Scientist: The starting design is a nanobody against Pseudomonas valyl-tRNA synthetase.

The target sequence is: MRKTWIALMPLVIAGVAHSAQAKELATQDQYMCSWGAGTAARAQELKLSGVSLYAARQKIQVYKFAKSWMRMMALGITEQTYDSPSRFKPTAVRQSFYEDCVRYKLARK

The nanobody sequence is: DVQLVESGGGLVQPGGSLRLSCAASESIFRNNVMAWYRQGPGEQRELVAVISTGGRSSYADSVKGRFTISRDNAKNMVYLLMSNLRPEDTAVYYCNRLMSVPWGQGTQVTVSS

The two are predicted to dock like this:
């Protein structure tokens, strides 16, 4: 069975129903953390599949983002993901990214 | 204590240039993608430019062709060269890792005729 086409995996809001209610994390911050986590997971999928960083960047460059900052962030997250030696599953990368993002957002007060 | 120190801001006429500097602690800078953000009066902080560890950069559409981000990995420094400045570039400019806290105090850039 070949892997599901990347276009068939829409952005999924990971389970944010955890206790913290993330300490009243604003809806926009939750969206950004979910989106960033999905981006990191997609980058990890590409990395583990043997896609070069160059090719991964090209896919991002031609992708139609809703907002310009999303392309900038996606390129940054992808390069950071490729720089890591981690071979964790994409689902683990998604969860770790999301938790770190929430922690940073809540600590900024 | 982790520090980010932005500098190089000032008052400049439209069309002018400024070079912003950011001194970051090694723990913030080393092996991290770095970015410049800005926050105008009454506005939310926005991403302006991003630079990877290997020096690859990207820019917000509003500043493409006018701003250049660079980094000096030996000195833990990030720079933003701003050219052809416009009144709408007036803001406090901040550097940091992507999606990270805490923030430095920033450096004020004011473009006024």
């Amino acid at each position: 069975m070949r892997k599901t086409w990347i276009a068939l995996m829409p952005l999924v809001i990971a389970g944010v129903a955890h206790s913290a209610q993330a300490k009243e994390l604003a809806t926009q911050d939750q969206y950004m953390c979910s989106w960033g986590a999905g981006t990191a997971a997609r980058a990890q999928e590409l990395k583990l599949s043997g896609v070069s960083l160059y090719a991964a960047r090209q896919k991002i460059q031609v992708y139609k983002f809703a907002k310009s900052w999303m392309r900038m962030m996606a390129l940054g997250i992808t390069e950071q993901t490729y720089d890591s030696p981690s071979r964790f599953k994409p689902t683990a990368v998604r969860q770790s990214f999301y938790e770190d993002c929430v922690r940073y957002k809540l600590a900024r007060k | 204590d982790v520090q980010l120190v932005e500098s190089g801001g000032g008052l400049v006429q439209p069309g002018g240039s400024l070079r912003l500097s950011c001194a970051a602690s090694e723990s913030i800078f080393r092996n991290n993608v770095m970015a410049w953000y800005r926050q105008g009066p009454g506005e939310q902080r926005e991403l302006v430019a991003v630079i990877s560890t290997g020096g690859r950069s990207s820019y917000a559409d509003s500043v493409k062709g006018r701003f250049t981000i660079s980094r000096d990995n030996a000195k833990n420094m990030v720079y933003l060269l701003m050219s052809n400045l416009r009144p709408e570039d007036t803001a406090v400019y901040y550097c940091n890792r992507l999606m990270s806290v805490p923030w430095g105090q920033g450096t004020q850039v004011t473009v006024s005729s």

Numbering runs sequentially along each chain, not by an antibody scheme. How does the binder sit?

Colleague: It lies against target helices. In CDR2, Ser52 and Arg56 engage target Glu79, and Thr53 hydrogen-bonds to target Asp83. Binder Leu47 and Val50 cover target Met72, while CDR3 meets a largely hydrophobic surface including target Met73, Phe97 and Tyr104. These structures and all the binding changes come from computation, not measurement.

Scientist: Tell me whether Tyr59Ser affects binding.

Colleague: It doesn't appear to in the predictions. This CDR2 position only grazes target Met72 with either side chain, so the ring probably contributes little. The starting design remains the running best.

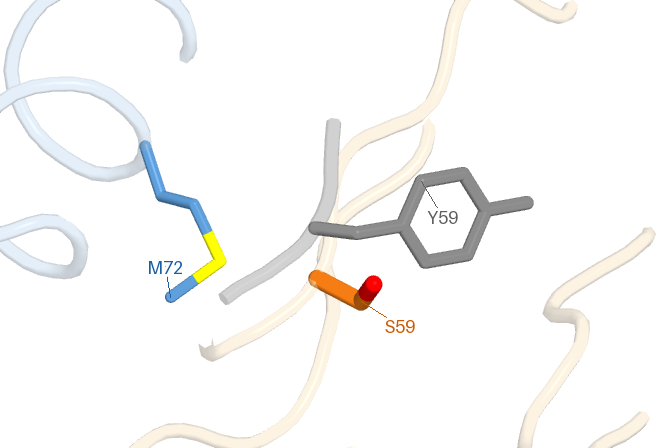
Tyr59Ser beside target Met72, with the old side chain gray, the new one orange and target residues blue. The close-ups each come from a single predicted structure, whose polar contacts are dashed; the text follows the consensus of the predictions, so the two can differ.

Scientist: Would Thr53Ala be expected to raise or lower binding?

Colleague: Neither, most likely, so threonine stays. Alanine lacks the hydroxyl that bonds to target Asp83, which suggests that this CDR2 hydrogen bond is dispensable.

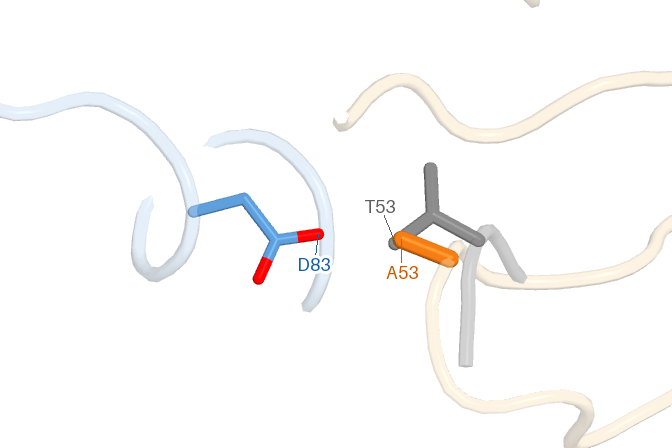
Thr53Ala beside target Asp83.

Scientist: Is Asn32Arg a gain-of-affinity mutation?

Colleague: Yes, predicted affinity improves. In CDR1, asparagine scarcely reaches target Gln80, whereas arginine hydrogen-bonds to it. The longer side chain plausibly brings its donors within range. This mutant becomes the running best.

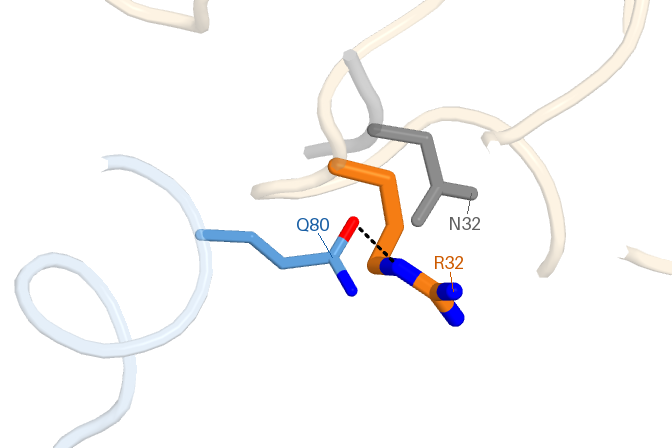
Asn32Arg beside target Gln80.

Scientist: Does Val101Pro affect binding?

Colleague: Not noticeably, by prediction. The CDR3 valine rests against target Tyr104 and Ala107, while proline only brushes that tyrosine. Elsewhere, binder Val50 gains packing and Thr53 loses some, so the changes may balance. Valine stays.

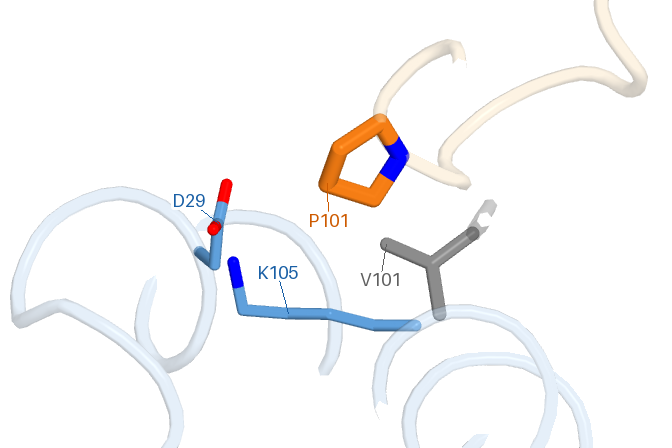
Val101Pro near target Asp29 and Lys105, with the old binder laid onto the new pose.

Scientist: Relative to the running best, should Thr53Ile raise or lower binding?

Colleague: Neither; modelled binding is about the same. Isoleucine still packs against target Asp83 but cannot hydrogen-bond to it. As with alanine, that bond seems to matter little, and the mutation is not kept.

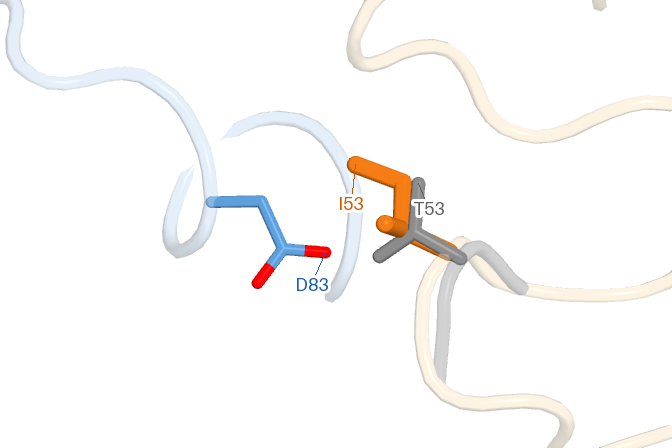
Thr53Ile beside target Asp83.

Scientist: Does Ser58Thr/Met99Pro increase affinity?

Colleague: Yes, computed affinity rises, and both mutations are carried forward. In CDR2, Thr58 only skims target Met72 and Leu75. In CDR3, Pro99 keeps methionine's contacts with target Met73, Phe97 and Cys101 but leaves Tyr104. The pose shifts: binder Ile28 meets that tyrosine, and binder Arg32 trades its bond to target Gln80 for a salt bridge with target Asp100. Proline may stiffen the loop helpfully, but neither mutation can be credited alone.

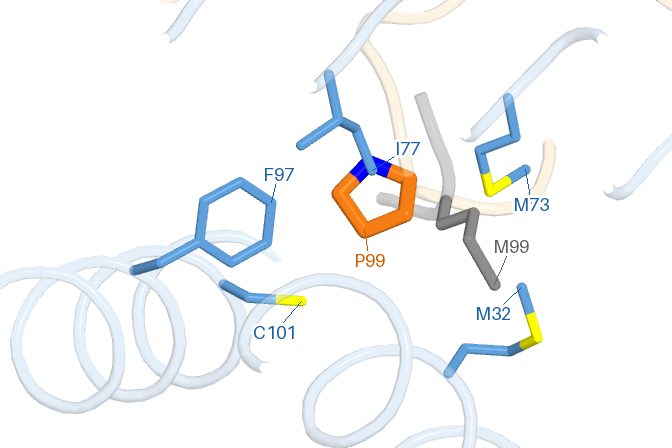
Met99Pro among target Met73, Phe97 and Cys101, with the old binder laid onto the new pose.

Scientist: Tell me whether Val33Gln/Arg56Tyr affects binding.

Colleague: It seems to: predicted binding weakens greatly. In CDR1, Gln33 keeps the backbone bond to target Gln80, loses valine's packing there, and adds a hydrogen bond to the backbone of target Gly76. In CDR2, Tyr56 touches target Glu79 but cannot replace arginine's salt bridge. Binder Ile28 and Asn96 also lose hold of target Tyr104. The missing charge pair is a plausible cause, though the two mutations aren't separated. Both are dropped.

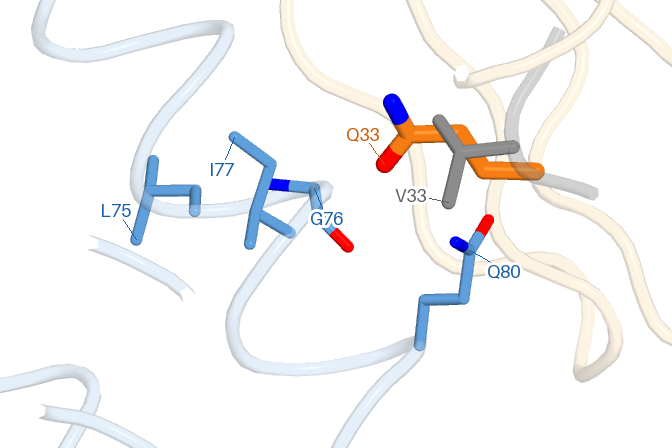
Val33Gln beside target Gly76 and Gln80.

Scientist: Would Ser52Gly be expected to strengthen or weaken binding?

Colleague: Probably neither. Glycine gives up this CDR2 serine's hydrogen bond and packing with target Glu79. Binder Arg56 still pairs with that carboxylate, which may make the hydroxyl redundant. Serine stays.

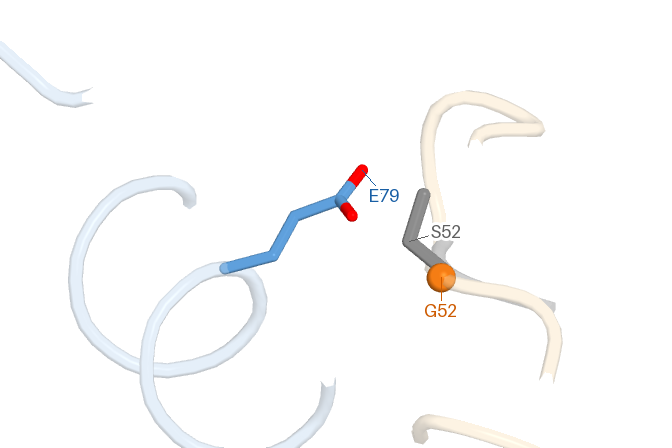
Ser52Gly beside target Glu79.

Scientist: Is Asn96Ile a gain-of-affinity mutation?

Colleague: No, it reduces predicted affinity and is set aside. This CDR3 asparagine packs against target Tyr104 and hydrogen-bonds to it, while isoleucine makes no lasting target contact. The position appears to need a polar partner for the tyrosine.

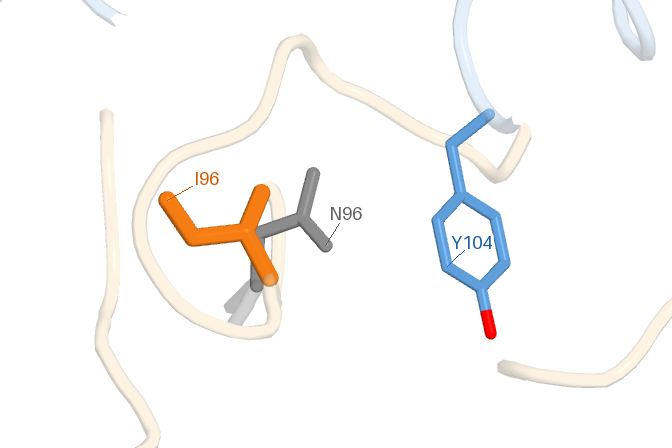
Asn96Ile beside target Tyr104.

Scientist: Does Asn96Asp change binding?

Colleague: It seems to: modelled binding improves. Aspartate is nearly the same shape as asparagine and keeps both interactions with target Tyr104, while its charge adds a salt bridge to target Arg108. That probably outweighs the packing that binder Ser100 and Trp103 lose against the tyrosine. Asp96 joins the running best.

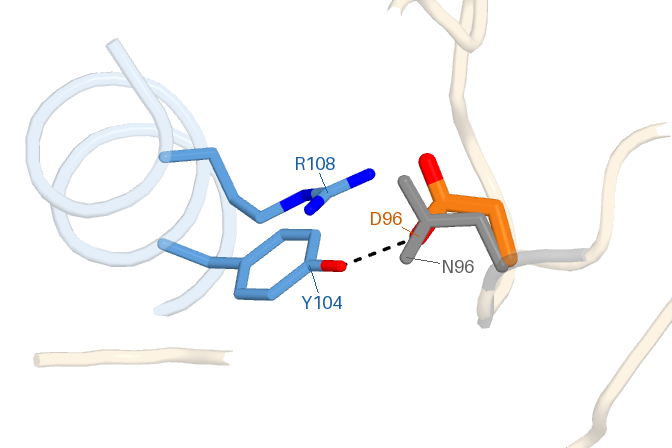
Asn96Asp with target Tyr104 and Arg108.

Scientist: Should Arg97Trp/Val101Leu raise or lower binding?

Colleague: Neither, according to the predictions. In CDR3, Trp97 exchanges arginine's salt bridge to target Asp100 for broad packing across target Phe97, Asp100, Cys101 and Tyr104. Leu101 has less contact with target Gln28 than valine does. The pose shifts, and binder Pro99 comes away from target Phe97 and Cys101, so gains and losses may cancel. Neither mutation is kept.

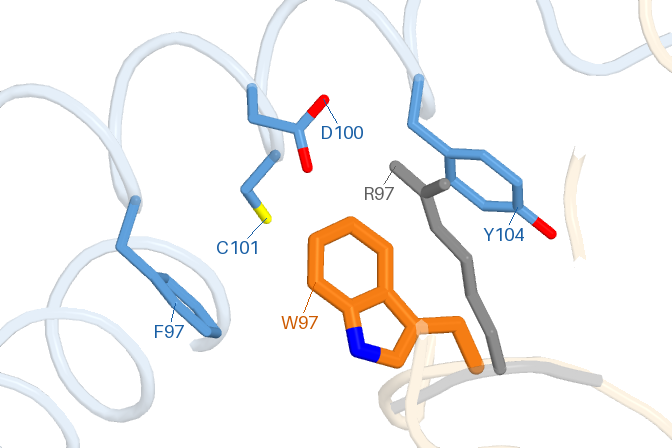
Arg97Trp with target Phe97, Asp100, Cys101 and Tyr104.

Scientist: Does Ser100Gly increase affinity?

Colleague: No, computed affinity is essentially unchanged. This CDR3 serine lies at the fringe of target Met73 and Lys105, and glycine only grazes the lysine, so there seems little to lose. The running best stands.

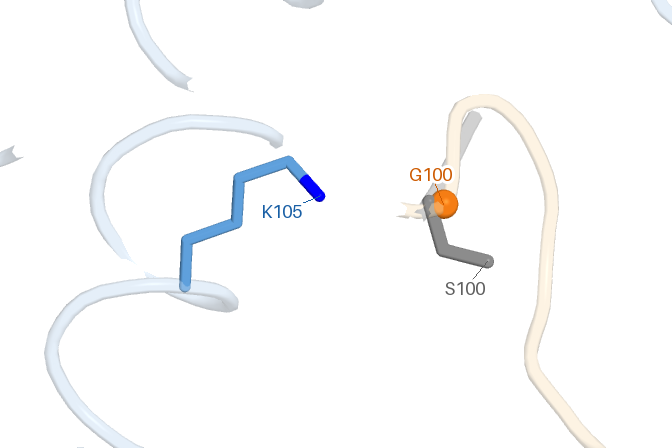
Ser100Gly beside target Lys105.

Scientist: Tell me whether Val101Pro affects binding in the present running best.

Colleague: It isn't predicted to. Valine now packs against target Gln28, whereas proline makes only glancing contact with target Asp29 and Lys105. New packing of binder Leu98 on target Ile77, and binder Ser100 on target Lys105, may compensate. Valine again stays.

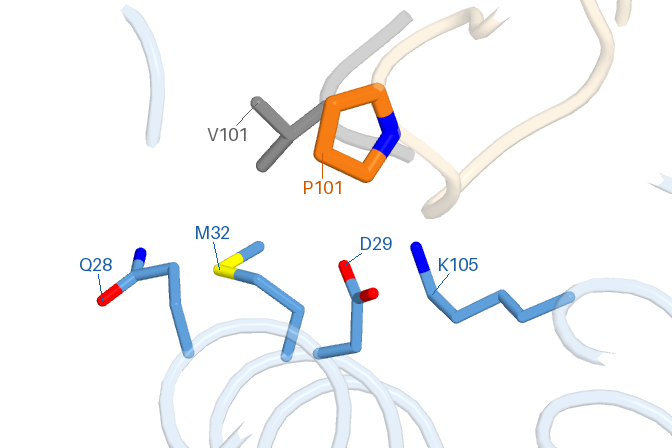
Val101Pro near target Gln28, Asp29, Met32 and Lys105.

Scientist: Would Ser100Gly/Val101Pro be expected to raise or lower binding?

Colleague: Raise it, most likely. Both positions now form backbone hydrogen bonds to target Lys105, and proline retains valine's packing on target Gln28. Binder Leu98 also settles against target Gly76 and Ile77. Neither mutation helps alone, so glycine's flexibility may allow a turn that proline then holds. The pair is carried forward.

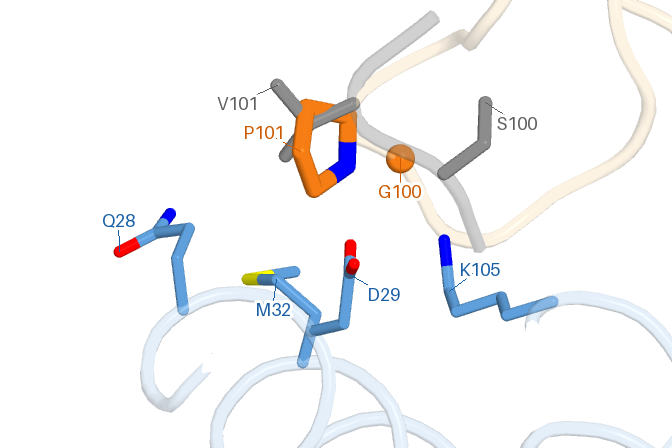
Ser100Gly/Val101Pro near target Gln28, Asp29, Met32 and Lys105.

Scientist: Is Asp96Tyr a gain-of-affinity mutation?

Colleague: No, predicted affinity falls. Tyrosine loses aspartate's links to target Tyr104 and Arg108 and lies against target Met73 in a shifted pose. Together with the isoleucine mutant, this suggests that a compact polar group suits the site better than bulk. Aspartate stays.

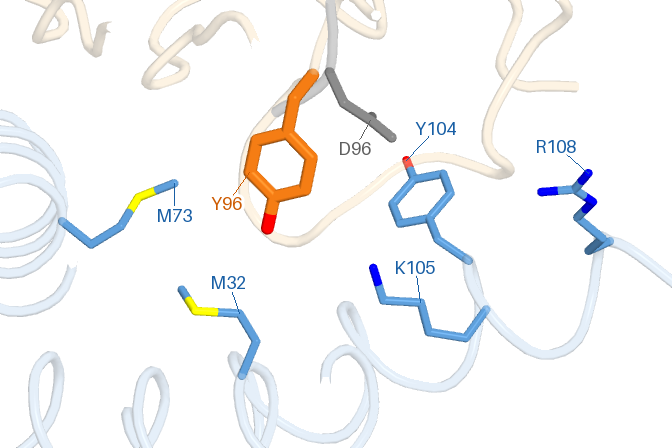
Asp96Tyr with target Met73, Tyr104 and Arg108.

Scientist: Does Arg56Trp/Arg97Met affect binding?

Colleague: It seems to: computed binding weakens sharply. Binder Trp56 still touches target Arg57 but loses the salt bridge to target Glu79. Binder Met97 loses the bridge to target Asp100 and finds no stable contact. The pose shifts, and binder Val2 and Ile28 leave target Tyr104. Removing both charge pairs probably costs too much, though each mutation's share is unknown. Neither is kept.

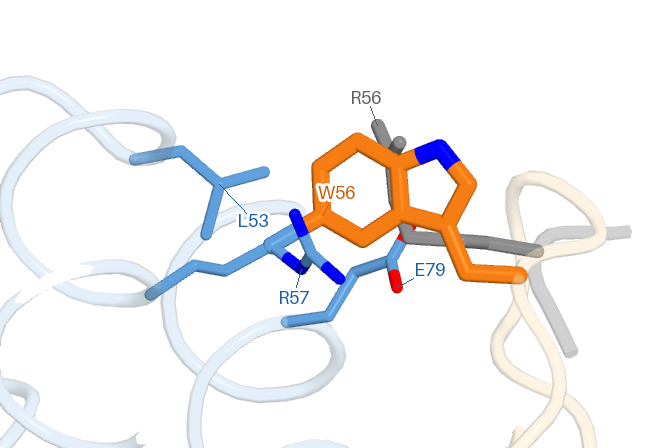
Arg56Trp near target Leu53, Arg57 and Glu79.

Scientist: Which design is best overall?

Colleague: The one carrying Asn32Arg/Ser58Thr/Asn96Asp/Met99Pro/Ser100Gly/Val101Pro. It is predicted to bind far better than the start, with a confidently modelled interface.

Its sequence is: DVQLVESGGGLVQPGGSLRLSCAASESIFRNRVMAWYRQGPGEQRELVAVISTGGRSTYADSVKGRFTISRDNAKNMVYLLMSNLRPEDTAVYYCDRLPGPPWGQGTQVTVSS

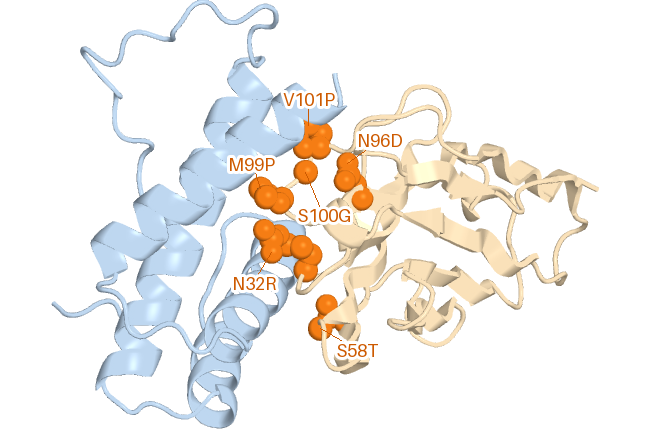
The final complex, with the target pale blue, the binder pale orange and side chains that differ from the start as orange spheres.

Scientist: What does this target want from a binder?

Colleague: The predictions favor complementary charges around a hydrophobic center. Binder Leu47, Val50, Leu98 and Pro99 supply nonpolar side chains for the patch around target Met72, Met73 and Phe97. Binder Arg56 pairs with target Glu79, and binder Arg32 and Arg97 with target Asp100. The clearest preference is a small acidic residue at binder position 96, serving both target Tyr104 and Arg108. Glycine and proline at binder positions 100 and 101 are favored together, presenting their backbone to target Lys105.

Binder positions 52, 53 and 59 tolerate the mutations tried, without predicted gain. The predictions argue against bulky or hydrophobic residues at position 96. They also caution against replacing Arg56 with an aromatic residue, although both mutants that do so carry a second mutation.